Biochemist: How does a small protein grip a helical surface where leucines, isoleucines and alanines lie among acidic and polar side chains? The target is the flagellar secretion chaperone FliS from Betaproteobacteria.

Target sequence: MYGQNAANAYRKVGLETGVIAASPHQLIMMLFDGAKAALTKARVHFEDGRIADRGLALSKAIGIIGGLRDGLDMDAGGELSRNLRDLYDYMGQRLLEANLENDVVKVQEVDTLLDTIASAWRAITPAAGTGAPAAQAGTGVRYE

Starting minibinder: DDDDDDDDDDRRRRRRRRKWRALILIILDQLEELIERRLERLEDDDDDEPLKKKLRKVLKKIDKMRKAVRR

Folding the sequences together gives this model.
């Protein structure tokens, strides 16, 4: 529940301002990177016992994963888009369970799966396929 | 006392786990297929060898994940 509000606000900022206007590819990569950063922070707080900070980091990751879910193009998407929507929902639920059960292994499972999906998405999109830092892509690509 | 409730909870957990693994495996197969199609279109283009290497690396990552899910 909390994550959907954050995901909607995040999406609206990207659509409205134009100042954060990266390409759709860049926006999705930012969401993947943000979710992974939040999961890393959550894992640290599993170790140091800071339960409140753990919950905040997990809620952020859940919200960003919700943004990935809501950003899927269901009109153009086939089976993969529907399957990814269901998988993102599952990931959010898994993170809730990890927090309730004090089980960092579930967080690690979501992180690894998210990384695999992000790597594949980079590989199949037209703007991706370098693995180069964004700075290299930015210098080699036209700016208006 | 609550043996029937415990058995039902265990069955629900096992069912969810099986559905879960199946969904992940289906998605991994779909992503693999898309990447293989991209590699096939690049087959005649020697200038794209660095891209081909990256795509093959992602296929290996997918295979590793598939094995972990089946374990």

Structural biologist: It has to cover the greasy parts while accommodating the polar groups, here using two helices. All the structures and binding outcomes we discuss are computed, with a model scoring the interface, and none is measured. The binder ends at residue 71, so higher numbers belong to the target. Each variant is built on the best design so far, the incumbent, and compared with it.

Biochemist: What happens with I35V/M65T, one swap in each helix?

Structural biologist: The modelled interaction gets much stronger, and this becomes the incumbent. I35 lay against target A120, A123 and I124, whereas valine keeps only I124. T65 trades methionine's packing on T112 and L113 for a hydrogen bond to T116, and binder L31 gains I117. Smaller side chains may let the helices settle better, though neither swap is tested alone.

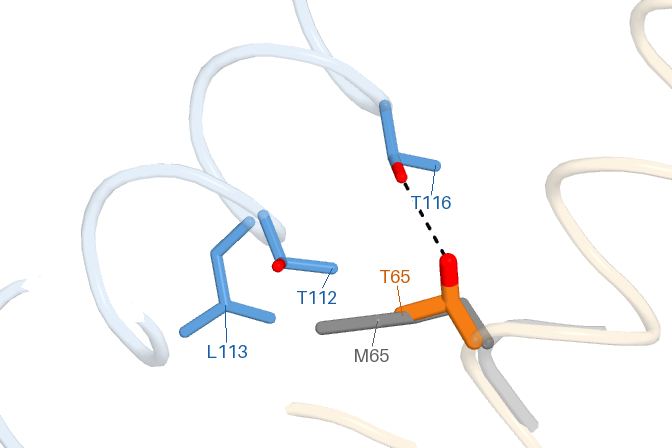
M65T beside target T112, L113 and T116, with the old side chain gray, the new one orange and target residues blue. Dashes in these pictures mark polar contacts in a single prediction; the text follows the consensus of the predictions, so the two can differ.

Biochemist: And R38A in the first helix, with K54R in the second?

Structural biologist: That variant is far inferior by the score. R38 hydrogen-bonds to the backbone of target A123, while alanine only grazes I124. R54 rests on A123, where lysine had no steady contact, but apparently cannot make up for the lost bond.

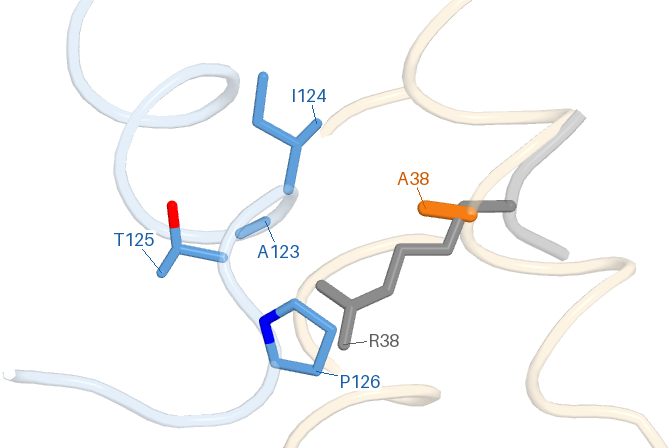
R38A near target A123, I124 and T125.

Biochemist: What about R17K/I27L, both in the first helix?

Structural biologist: The modelled interaction gets much weaker. R17, although close to the like charge of target R94, hydrogen-bonds to Y90 and forms a salt bridge with E109; the shorter lysine holds neither. Leucine at 27 keeps L84 and L87 but exchanges N83 for I117. Preserving charge or greasiness need not preserve geometry.

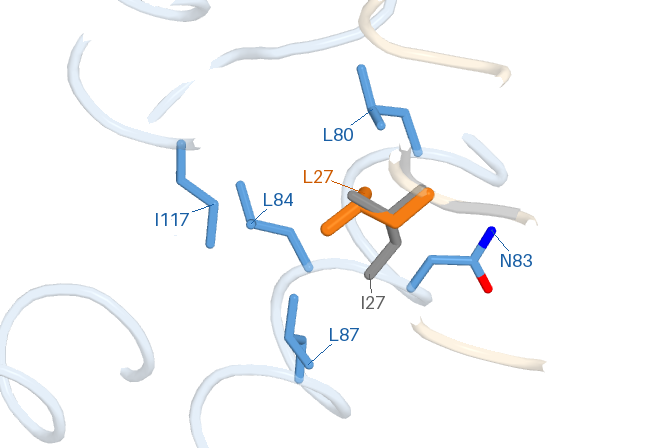
I27L among target N83, L84, L87 and I117.

Biochemist: How do the neighbouring swaps Q30Y/L31Q fare?

Structural biologist: They are far inferior by the score, and the binder cannot be placed reliably. Q30 lay on target L80 and hydrogen-bonded to N83, while L31 covered I117 and A120. A bulky ring could disturb the former site, and a polar amide may suit the latter poorly.

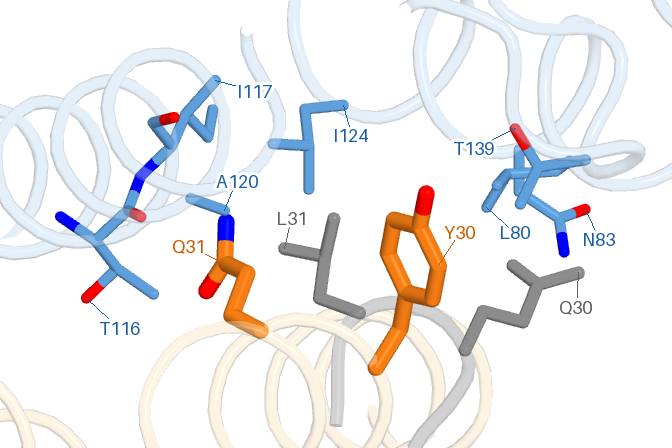
Q30Y/L31Q with target L80, N83, I117 and A120.

Biochemist: In the second helix, what does L55W/K61N do?

Structural biologist: It makes the modelled interaction much weaker and leaves the pose uncertain. L55 sat on target A123, where tryptophan may be too large. K61 paired with D115, hydrogen-bonded to S119 and lay along T116; asparagine lacks its charge and reach.

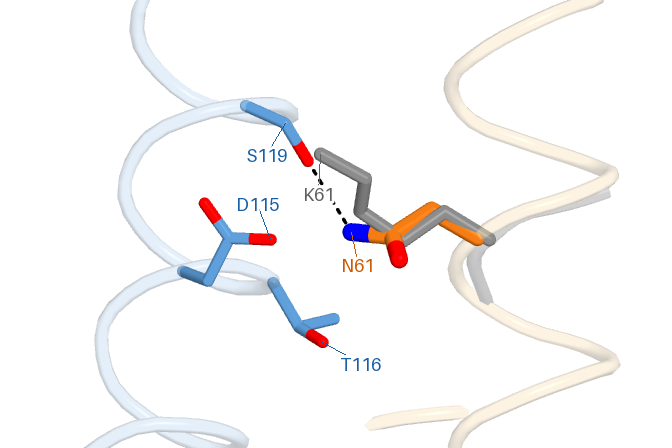
K61N beside target D115, T116 and S119.

Biochemist: What comes of Q30M/R38S?

Structural biologist: A far inferior score, with no dependable placement. Methionine cannot reproduce glutamine's hydrogen bond to target N83, and serine is probably too short to reach the A123 backbone.

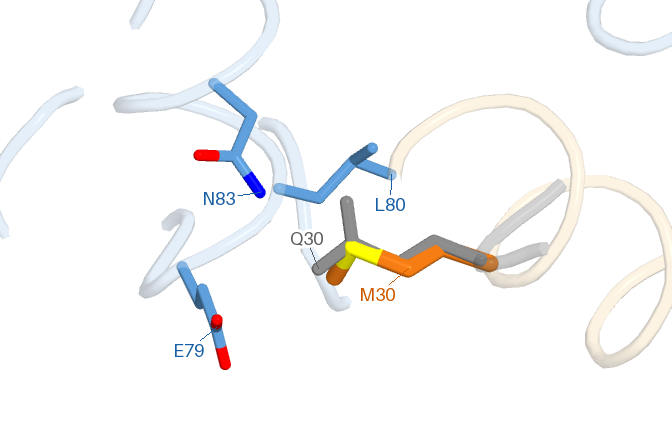
Q30M near target E79, L80 and N83.

Biochemist: And Q30L/L55V?

Structural biologist: The modelled interaction gets much weaker. L30 contacts target E79 and L80 but gives up the N83 bond, and V55 scarcely reaches A123. Binder L31 picks up L80 and V58 picks up A123, yet the added packing does not seem to compensate.

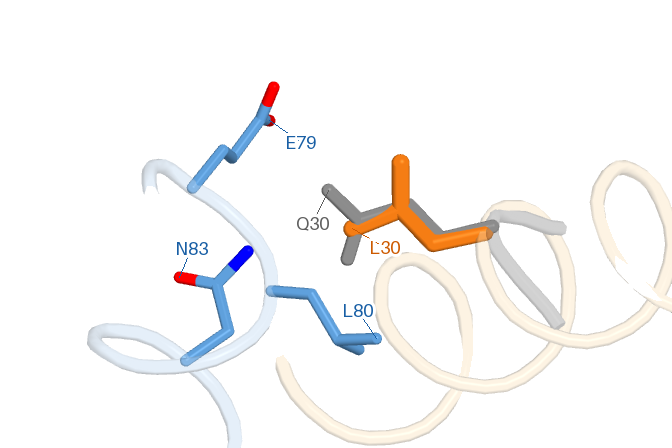
Q30L beside target E79, L80 and N83.

Biochemist: Suppose one arginine goes and another arrives, with R17F/L55R?

Structural biologist: That is inferior by the score. R55 keeps the contact with target A123 and adds a hydrogen bond to its backbone. F17, however, only brushes Y90, R94 and E109, so losing R17's polar links may outweigh that gain.

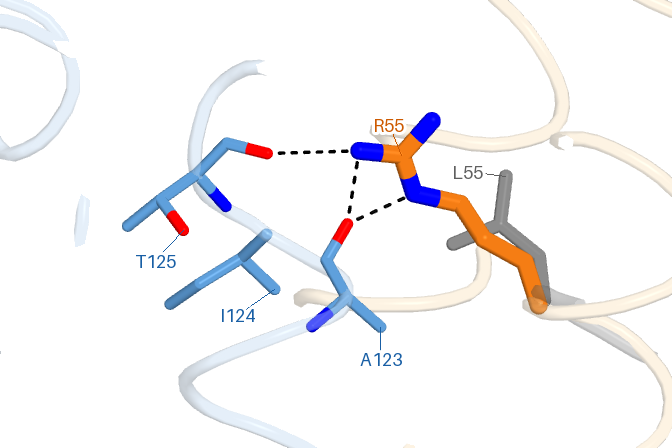
L55R near target A123, I124 and T125.

Biochemist: What is the result for V35L/K54R?

Structural biologist: The modelled interaction gets weaker. Leucine adds target A120 to valine's contact with I124, and neither residue at 54 holds the target steadily. These contacts don't explain the decline.

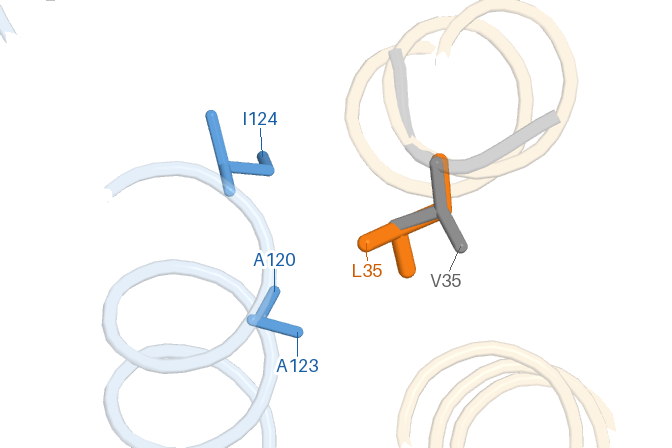
V35L against target A120, A123 and I124.

Biochemist: How does I27M/K61A compare?

Structural biologist: It is far inferior by the score, and its position is unresolved. I27 fitted against target N83, L84 and L87, where flexible methionine may settle less well. Alanine cannot supply K61's salt bridge to D115 or hydrogen bond to S119.

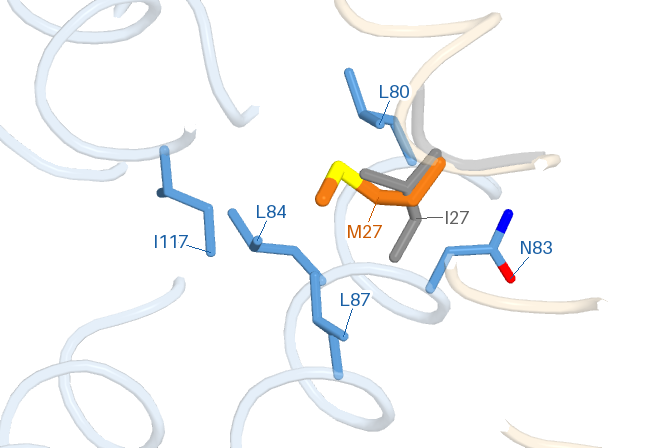
I27M among target N83, L84 and L87.

Biochemist: What about R38Y with I62V, in the second helix?

Structural biologist: The modelled interaction gets much weaker. Tyrosine leans on target I124 in place of arginine's bond to the A123 backbone. Residue 62 only skims T116 either way, which makes the missing bond the likelier cause.

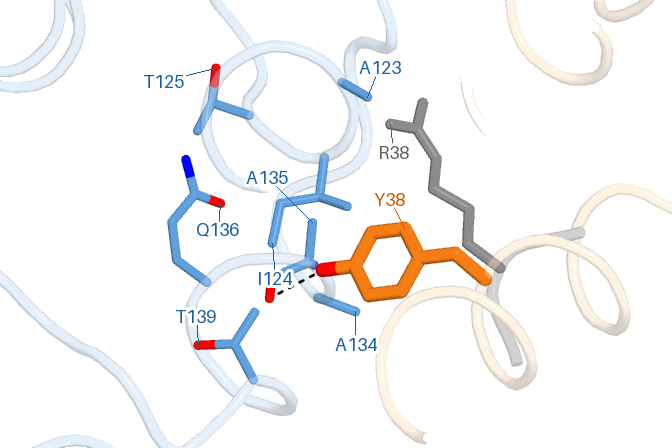
R38Y near target A123, I124 and T125.

Biochemist: And L28Q/R38W, both in the first helix?

Structural biologist: Far inferior by the score, without a trustworthy pose. L28 hardly met target T116, so glutamine's effect is unclear. Tryptophan can donate a hydrogen bond, but its rigid ring may not reach A123 as arginine does.

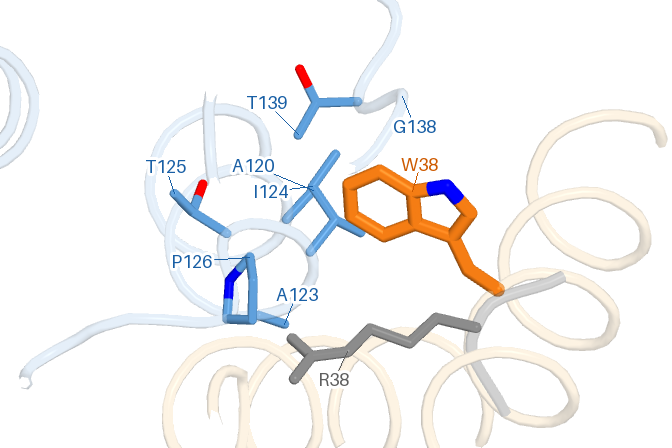
R38W, with the variant overlaid on the earlier design's pose, near target A123, I124 and T125.

Biochemist: What do the two rings of R38H/K61Y do?

Structural biologist: The modelled interaction gets much weaker, and no placement is convincing. The long, positive side chains that bonded to target A123, D115 and S119 give way to mostly neutral rings, which probably cannot make the same links.

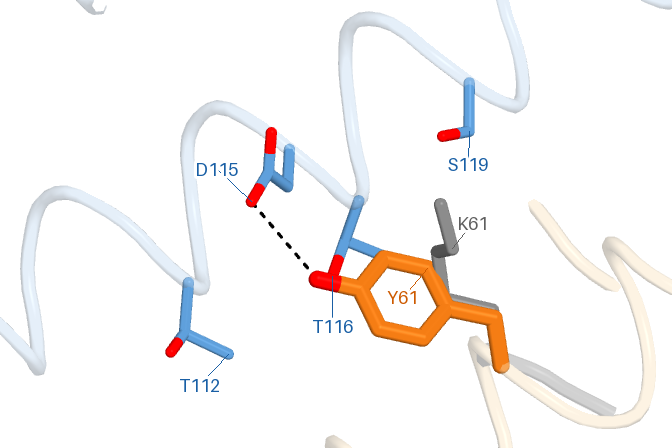
K61Y beside target D115, T116 and S119.

Biochemist: Within the first helix, how does W20D/I27V fare?

Structural biologist: It is superior by the score and becomes the incumbent. W20 covered target D86 and Y90, while aspartate keeps only Y90. V27 retains N83 and L87 but releases L84. Binder I24 shifts from L87 to Y90, T65 gains T112, and K61 comes off T116. Less bulk may allow better seating, but the credit cannot be divided between the swaps.

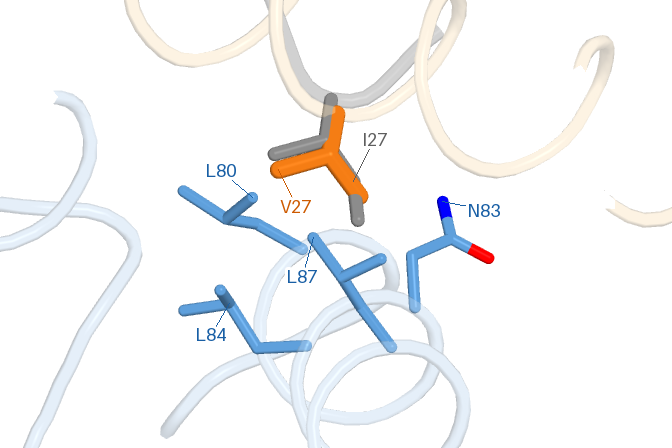
I27V among target N83, L84 and L87.

Biochemist: What happens with I24L/K61H?

Structural biologist: The modelled interaction gets much weaker, leaving the binder's location in doubt. I24 lay against target Y90 and L113, and leucine branches differently. Histidine, shorter than lysine and usually uncharged, is probably a poor partner for D115.

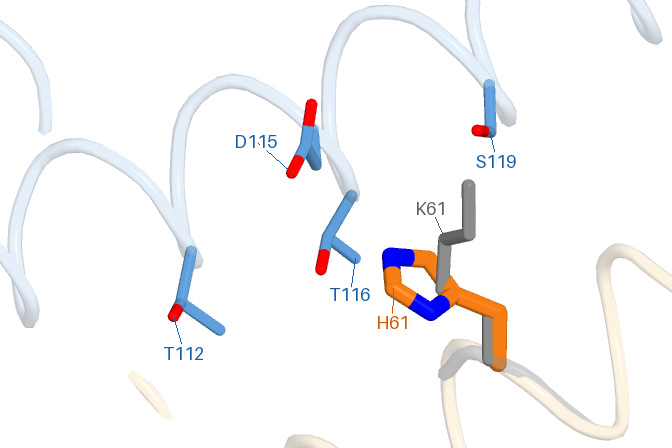
K61H near target D115, T116 and S119.

Biochemist: And K61H together with R38I?

Structural biologist: That is far inferior by the score, again with no reliable pose. Besides the change opposite target D115 and S119, isoleucine has no side-chain donor for the A123 backbone.

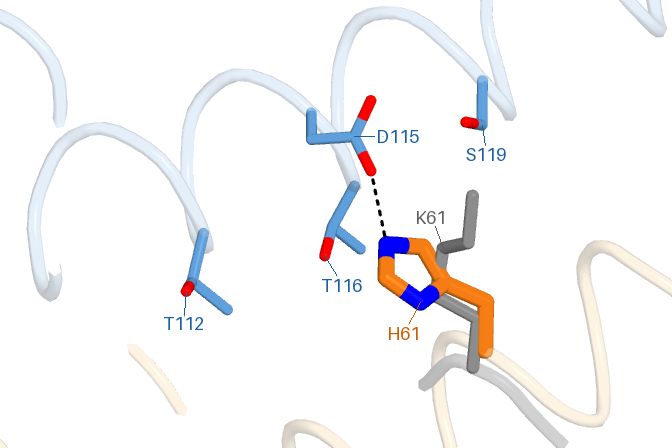
K61H with target T112, D115 and S119.

Biochemist: What about D3E in the opening loop, with A68M near the end of the second helix?

Structural biologist: The modelled interaction gets stronger, and both swaps are carried forward. Residue 3 has no steady target contact before or after. M68 reaches target T112, which alanine did not, so extending the packed surface is the plausible explanation, though it is not isolated.

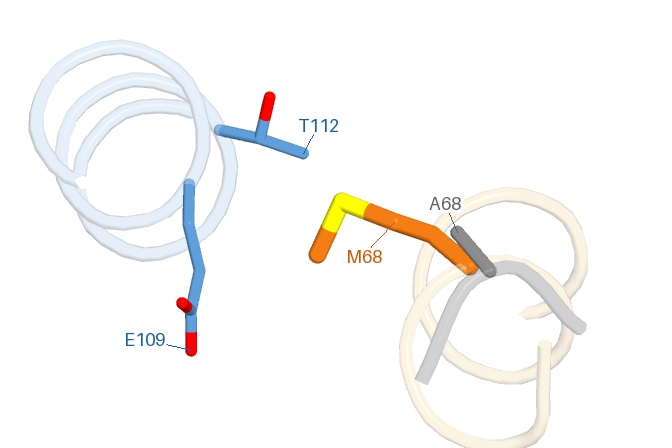
A68M near target E109 and T112.

Biochemist: And D6P, early in the first helix, with I62L?

Structural biologist: The score is essentially unchanged, so the incumbent stays. Neither residue at 6 engages the target. L62 packs against T116, which isoleucine only grazed, and binder V58 and T65 add packing on A123 and T116, all without a clear predicted benefit.

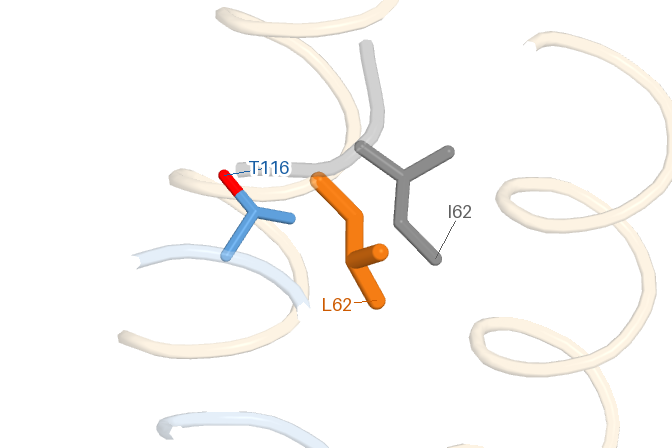
I62L beside target T116.

Biochemist: Which design is best overall?

Structural biologist: The one carrying D3E/W20D/I27V/I35V/M65T/A68M. It is far superior to the start by the score, and its interface is predicted with confidence.

Final sequence: DDEDDDDDDDRRRRRRRRKDRALILIVLDQLEELVERRLERLEDDDDDEPLKKKLRKVLKKIDKTRKMVRR

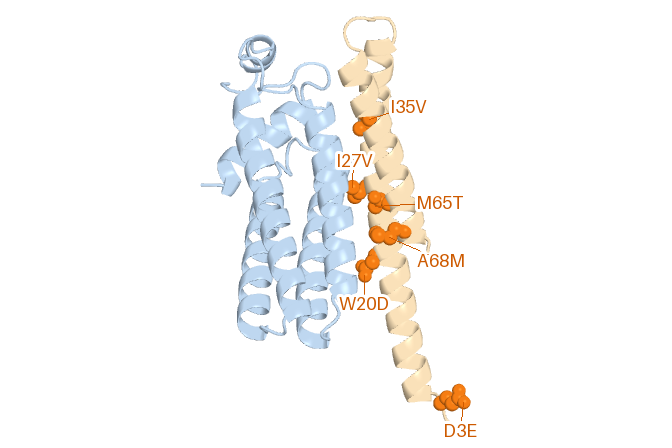
The whole final complex, with the target pale blue, the binder pale orange and the side chains that differ from the start as orange spheres.

Biochemist: So what does this target want from a binder?

Structural biologist: The predictions favor a core of modest aliphatic side chains. Binder L23 and V27 meet target N83 and L87, I24 meets Y90 and L113, and L31 covers I117 and A120. L34 and V35 lie on I124, L55 on A123, and V58 on S119 and A120. M68 extends the surface to T112, and a small residue suffices at 20, against Y90.

Around that core they favor polar groups with the right reach: Q30 for target N83, R38 for the A123 backbone, K61 for D115 and S119, and T65 for T116. Binder R16 also pairs with E97 in the final model.

Every variant that replaces R17, Q30, R38 or K61 is predicted to be inferior, although swaps always come in pairs, so individual blame is an inference. The predictions argue against trading those polar groups for rings, greasy chains or short stubs, and against assuming that more bulk means a better fit.